Side-chain choices for a nanobody against a Trm112 family protein

The starting design is a nanobody (VHH) modelled against a largely hydrophobic patch of helices and loops on a bacterial Trm112 family protein.

Target sequence: MGNQAPISEDLLNILRCPVGVHDKTKGDDPGRLRLVNNLWLVCDDSGYKYPIRDGIPVLLPEEGQKWKDVPESELPSVLPPESN

Starting design: EVQLVESGGGVVQPGGSLRLSCAASGFALSDYLMAWYRQAAGIERELIASINEYGTIAYVDSVKGRFTISRDNSENTMYLQMNSLRAEDTGLYYCARIDVVYGLRFYWGQGTLVTVSS

Residues are numbered sequentially along each chain, not by an antibody scheme. The binder's L33 (CDR1), L47 (framework) and S50 (CDR2) gather around target I14, with L47 also meeting target D10. Its Y54 (CDR2) lies against target V21 and H22. In CDR3, I98, V100 and V101 rest on target L11, L15 and L60, respectively. All structures and binding effects here are computed, and none has been checked by experiment.

1. Problem: How does the starting design respond to Y54W in CDR2 with L104I in CDR3? Solution: The variant outperforms it in silico and becomes the best design so far. Y54 meets target V21 and H22, whereas the broader W54 covers R16, P18 and V21. L104 only grazes target L11 and G55, while I104 settles against I7, L11 and P57. Both changes plausibly improve nonpolar packing, but their contributions cannot be separated.

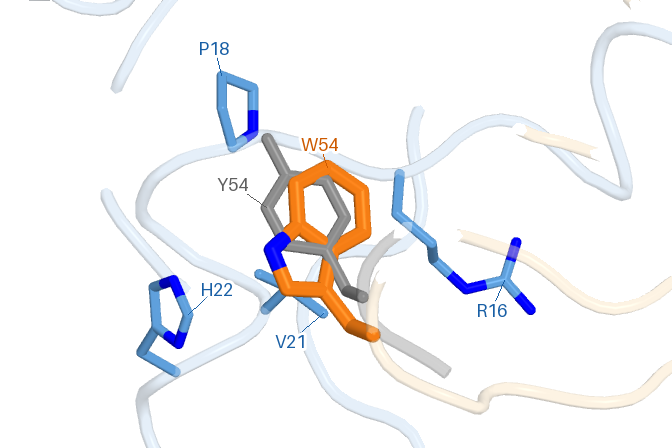
Y54W is shown with the old side chain gray, the new one orange, and target R16, P18, V21 and H22 blue. Dashes in these pictures mark polar contacts in a single prediction; the description keeps to bonds found in a majority of the models.

2. Problem: What does W54I do in CDR2? Solution: It is predicted to be deleterious, so W54 stays. Isoleucine keeps target V21 but loses R16 and P18, suggesting that this surface calls for a broad ring as well as hydrophobicity.

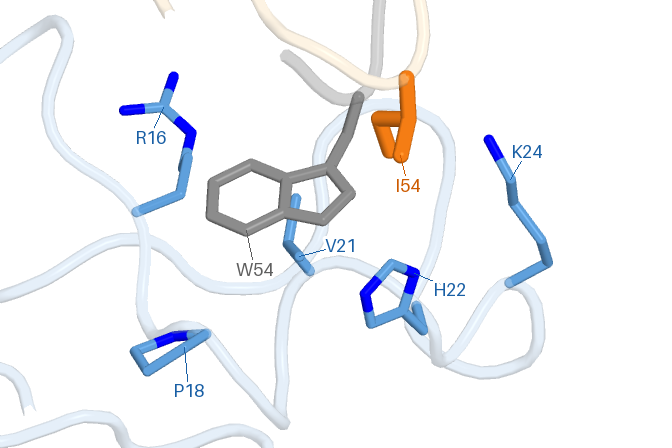
W54I is shown with target R16, P18, V21, H22 and K24.

3. Problem: How do L33F in CDR1 and I104L in CDR3 fare together? Solution: The pair underperforms badly in silico and is dropped. Beforehand, L33 meets target I14, and I104 meets target I7, L11 and P57. The variant cannot be placed reliably, so contacts do not reveal which change is responsible.

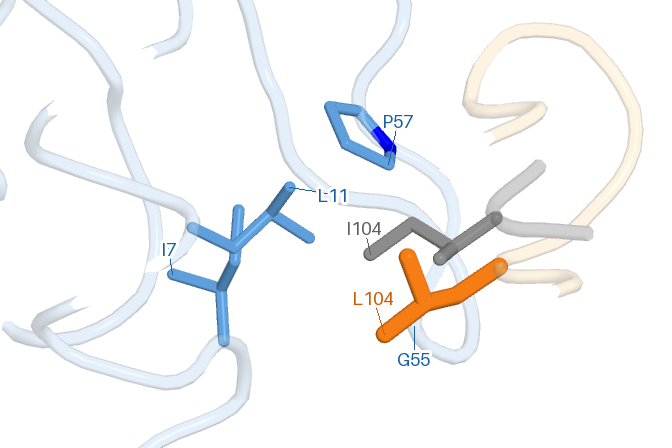
I104L is shown with target I7, L11, G55 and P57.

4. Problem: What follows from S50K in CDR2? Solution: The prediction is strongly deleterious, and S50 remains. The small serine sits against target I14, while the lysine variant has no dependable modelled complex. A long, charged side chain may not fit beside that nonpolar residue.

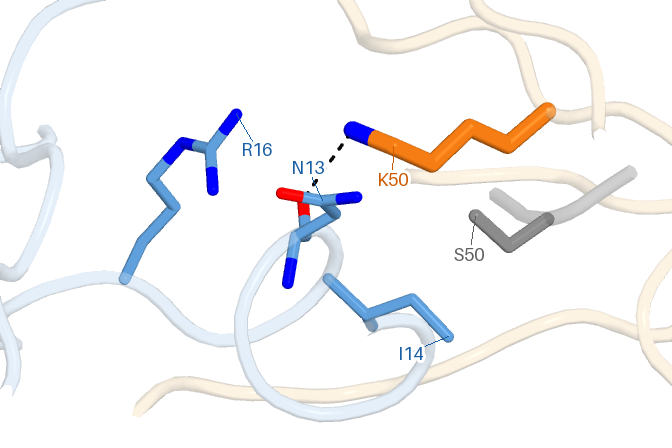
S50K is shown with target N13, I14 and R16.

5. Problem: What is the effect of T56I in CDR2? Solution: It is predicted to be neutral, so T56 is kept. Threonine brushes target R16, V21 and D29, and isoleucine leans more fully on R16. A closer contact need not make a better design.

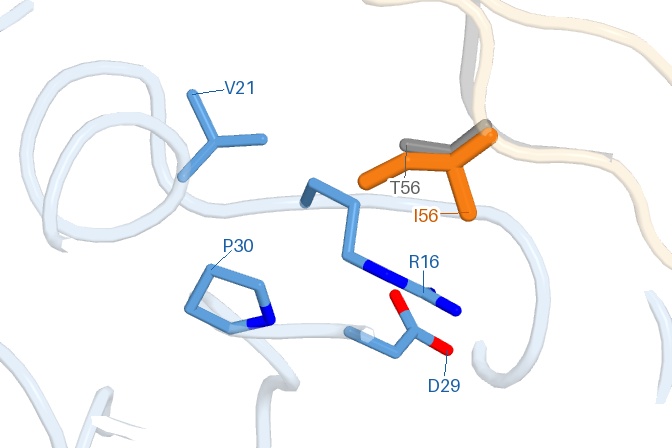
T56I is shown with target R16, V21, D29 and P30.

6. Problem: How does W54D compare with the best design so far? Solution: It underperforms by a wide margin in silico and is set aside. Tryptophan covers target R16, P18 and V21, but aspartate yields no trustworthy placement. Any attraction to the arginine apparently cannot replace the ring's packing.

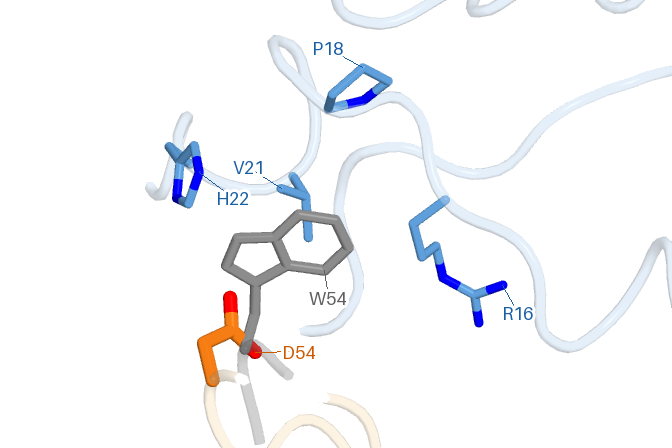
W54D is shown with target R16, P18, V21 and H22.

7. Problem: What happens with V101M in CDR3? Solution: The predicted effect is neutral, and V101 stays. Both side chains rest on target L60, so methionine's extra length seems to add little.

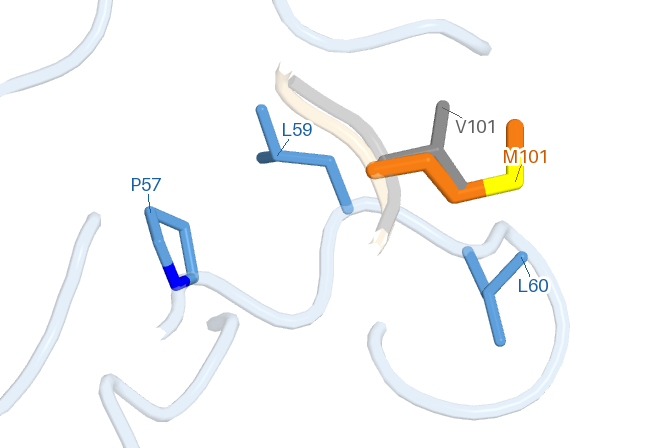
V101M is shown with target P57, L59 and L60.

8. Problem: What does F106Y, which adds a hydroxyl in CDR3, do? Solution: It is predicted to be beneficial and is carried forward. F106 has no lasting target contact, whereas Y106 lightly touches target L11. Binder V100 also gains contact with target P57, so the benefit may come indirectly, through how the loop sits.

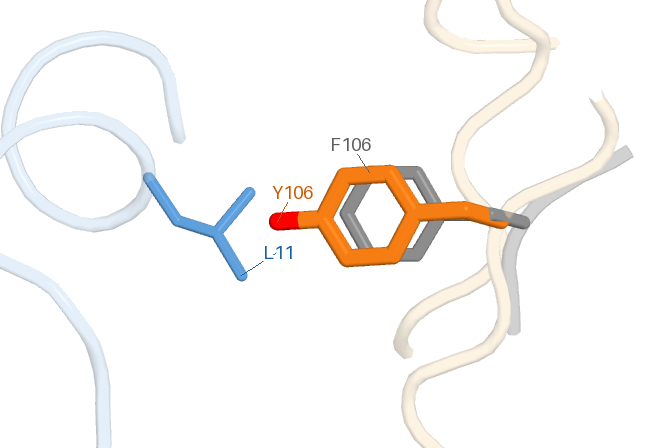
F106Y is shown with target L11.

9. Problem: How does I104M fare in CDR3? Solution: It greatly underperforms in silico, leaving I104 in place. Both residues meet target L11 and P57, but binder V100 loses its contact with P57. The stiffer, branched isoleucine may support a loop shape that flexible methionine does not.

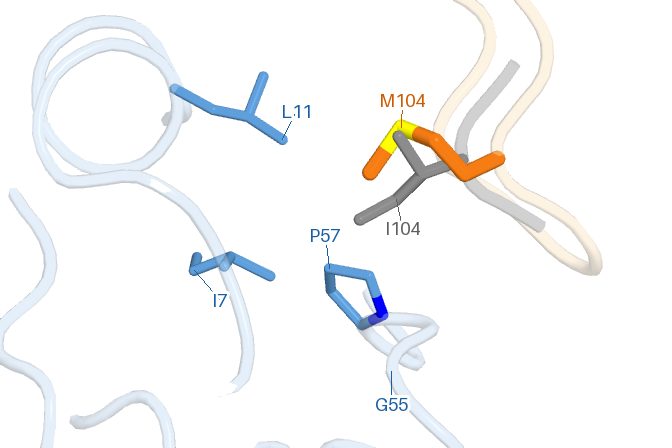
I104M is shown with target I7, L11, G55 and P57.

10. Problem: What comes of A58W in CDR2? Solution: This variant outperforms the best design so far in silico and replaces it. Alanine scarcely reaches target I14, while tryptophan lies against both N13 and I14. The large ring probably buries helix surface that a methyl group leaves exposed.

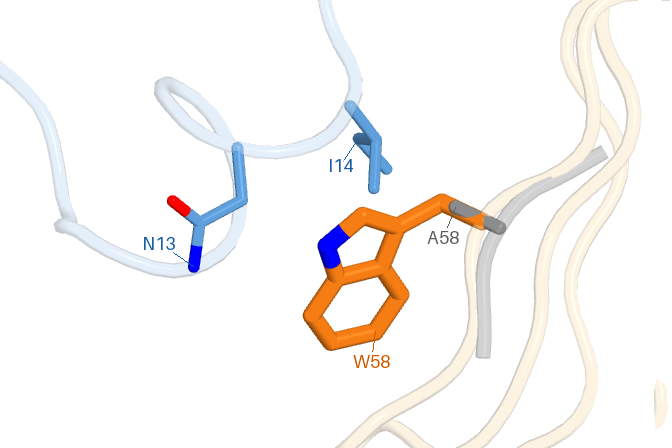
A58W is shown with target N13 and I14.

11. Problem: How does the design respond to L33I in CDR1? Solution: The change is predicted to be neutral and is not adopted. Leucine sits firmly on target I14, whereas isoleucine skims I14 and L15. The site appears to tolerate either isomer.

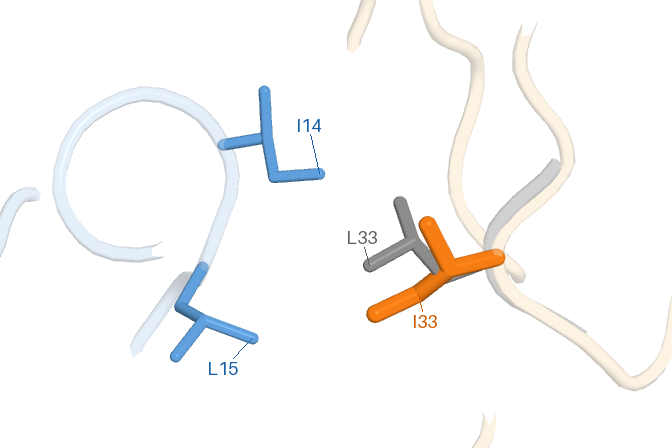
L33I is shown with target I14 and L15.

12. Problem: What do V101A and Y106R do together in CDR3? Solution: They are predicted to be deleterious, and neither is kept. V101 lies against target L59 and L60, while A101 merely grazes I56. At binder position 106, a light touch on target L11 gives way to one on S8. Lost hydrophobic packing is a plausible cause, though the new charge could also matter.

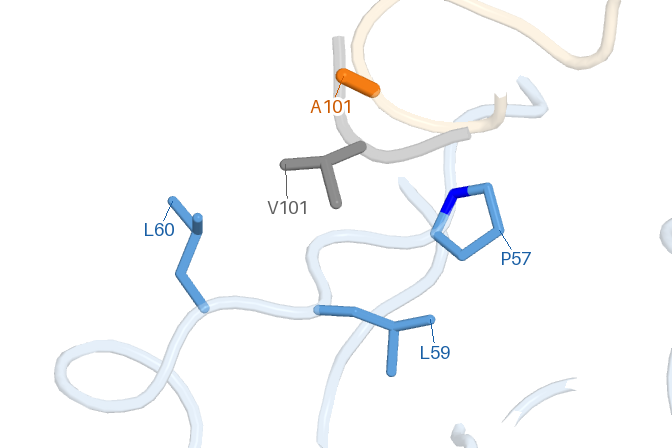
V101A is shown with target P57, L59 and L60.

13. Problem: What about V101F with I104V, both in CDR3? Solution: The combination underperforms in silico and is discarded. F101 keeps target L60 but loses L59, and V104 keeps target L11 but loses P57. Binder Y102 also parts from target L60. The loop seems to fit less closely, although neither change can be blamed alone.

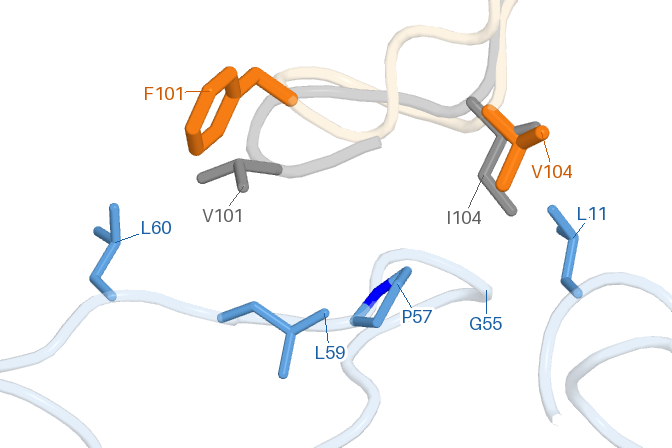
V101F and I104V are shown with target L11, G55, P57, L59 and L60.

14. Problem: What is the effect of I98W in CDR3? Solution: It is predicted to be highly deleterious, so I98 stays. In the best design so far, isoleucine only brushes target L11 and I14. With tryptophan, no reliable arrangement of the complex emerges, perhaps because the ring crowds the interface or the binder's own loop.

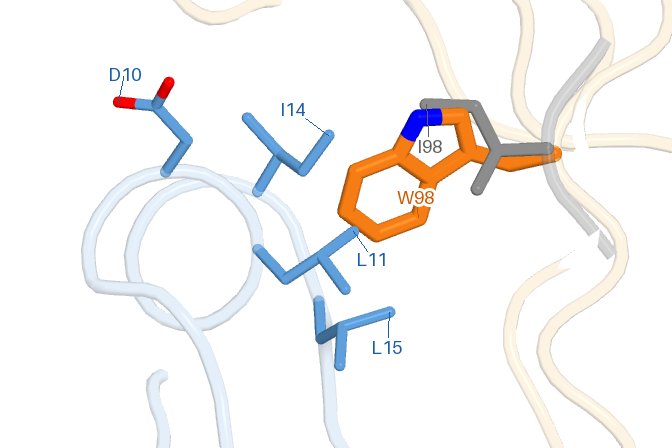
I98W, laid onto the earlier design's pose, is shown with target D10, L11, I14 and L15.

15. Problem: How does W58G fare in CDR2? Solution: It underperforms severely in silico, and W58 is retained. Tryptophan's contacts with target N13 and I14 vanish, and glycine makes no stable replacement. Binder V101 also loses target L59, and binder Y102 loses target L60, suggesting that the ring helps seat the whole nanobody.

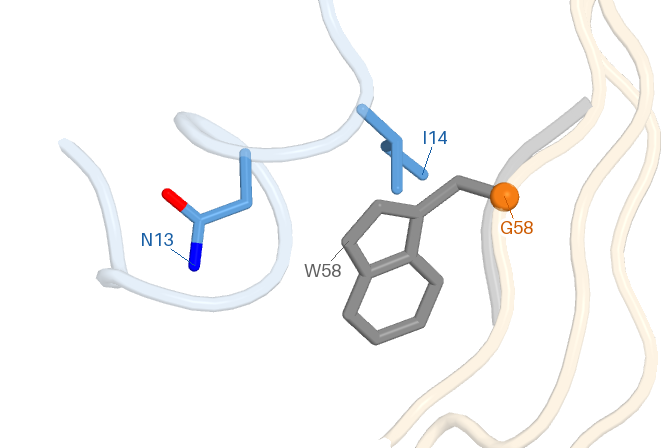
W58G is shown with target N13 and I14.

16. Problem: What happens with I104F in CDR3? Solution: The predicted effect is deleterious, so I104 remains. Phenylalanine keeps isoleucine's contacts with target L11 and P57 and adds I7. Contacts alone do not explain the result, and side-chain shape may matter more than reach.

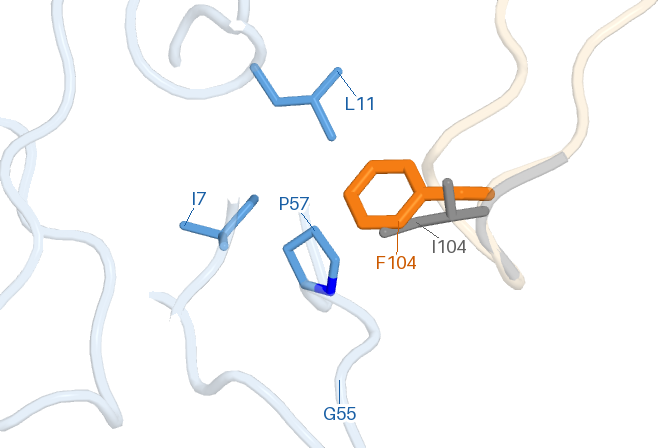
I104F is shown with target I7, L11, G55 and P57.

The best design overall is variant 10, which carries Y54W, A58W, L104I and F106Y. It far outperforms the starting design in silico, and its interface is predicted with confidence.

Final design: EVQLVESGGGVVQPGGSLRLSCAASGFALSDYLMAWYRQAAGIERELIASINEWGTIWYVDSVKGRFTISRDNSENTMYLQMNSLRAEDTGLYYCARIDVVYGIRYYWGQGTLVTVSS

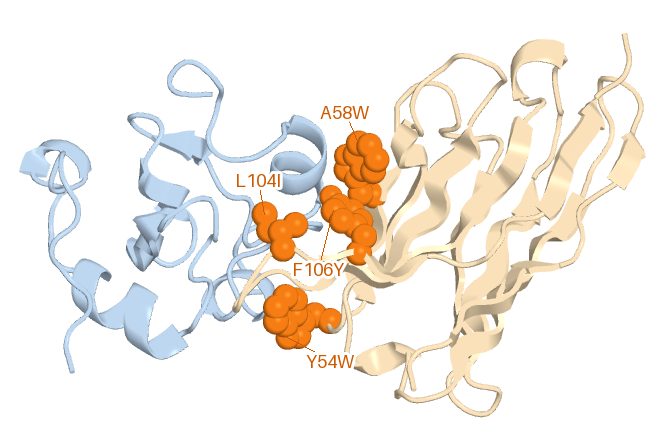
The final complex is shown with the target pale blue, the binder pale orange, and side chains that differ from the start as orange spheres.

Against this target, the predictions favor closely fitted, mostly nonpolar packing. In CDR2, they favor broad aromatic rings: W54 over target P18, V21 and H22, and W58 over target N13 and I14. Binder L33, L47 and a small S50 complete the cluster around target I14. In CDR3, they favor compact, branched side chains, with V100 on target L15 and P57, V101 on target L59 and L60, and I104 on target L11 and P57. Binder Y102 also meets target L60, and tyrosine is preferred to phenylalanine at binder position 106.

The predictions tolerate L33I, T56I and V101M without rewarding them. They argue against replacing the binder's rings at 54 and 58 with small residues, putting a long charged side chain at 50 or a bulky ring at 98, and exchanging I104 for a more flexible or aromatic residue.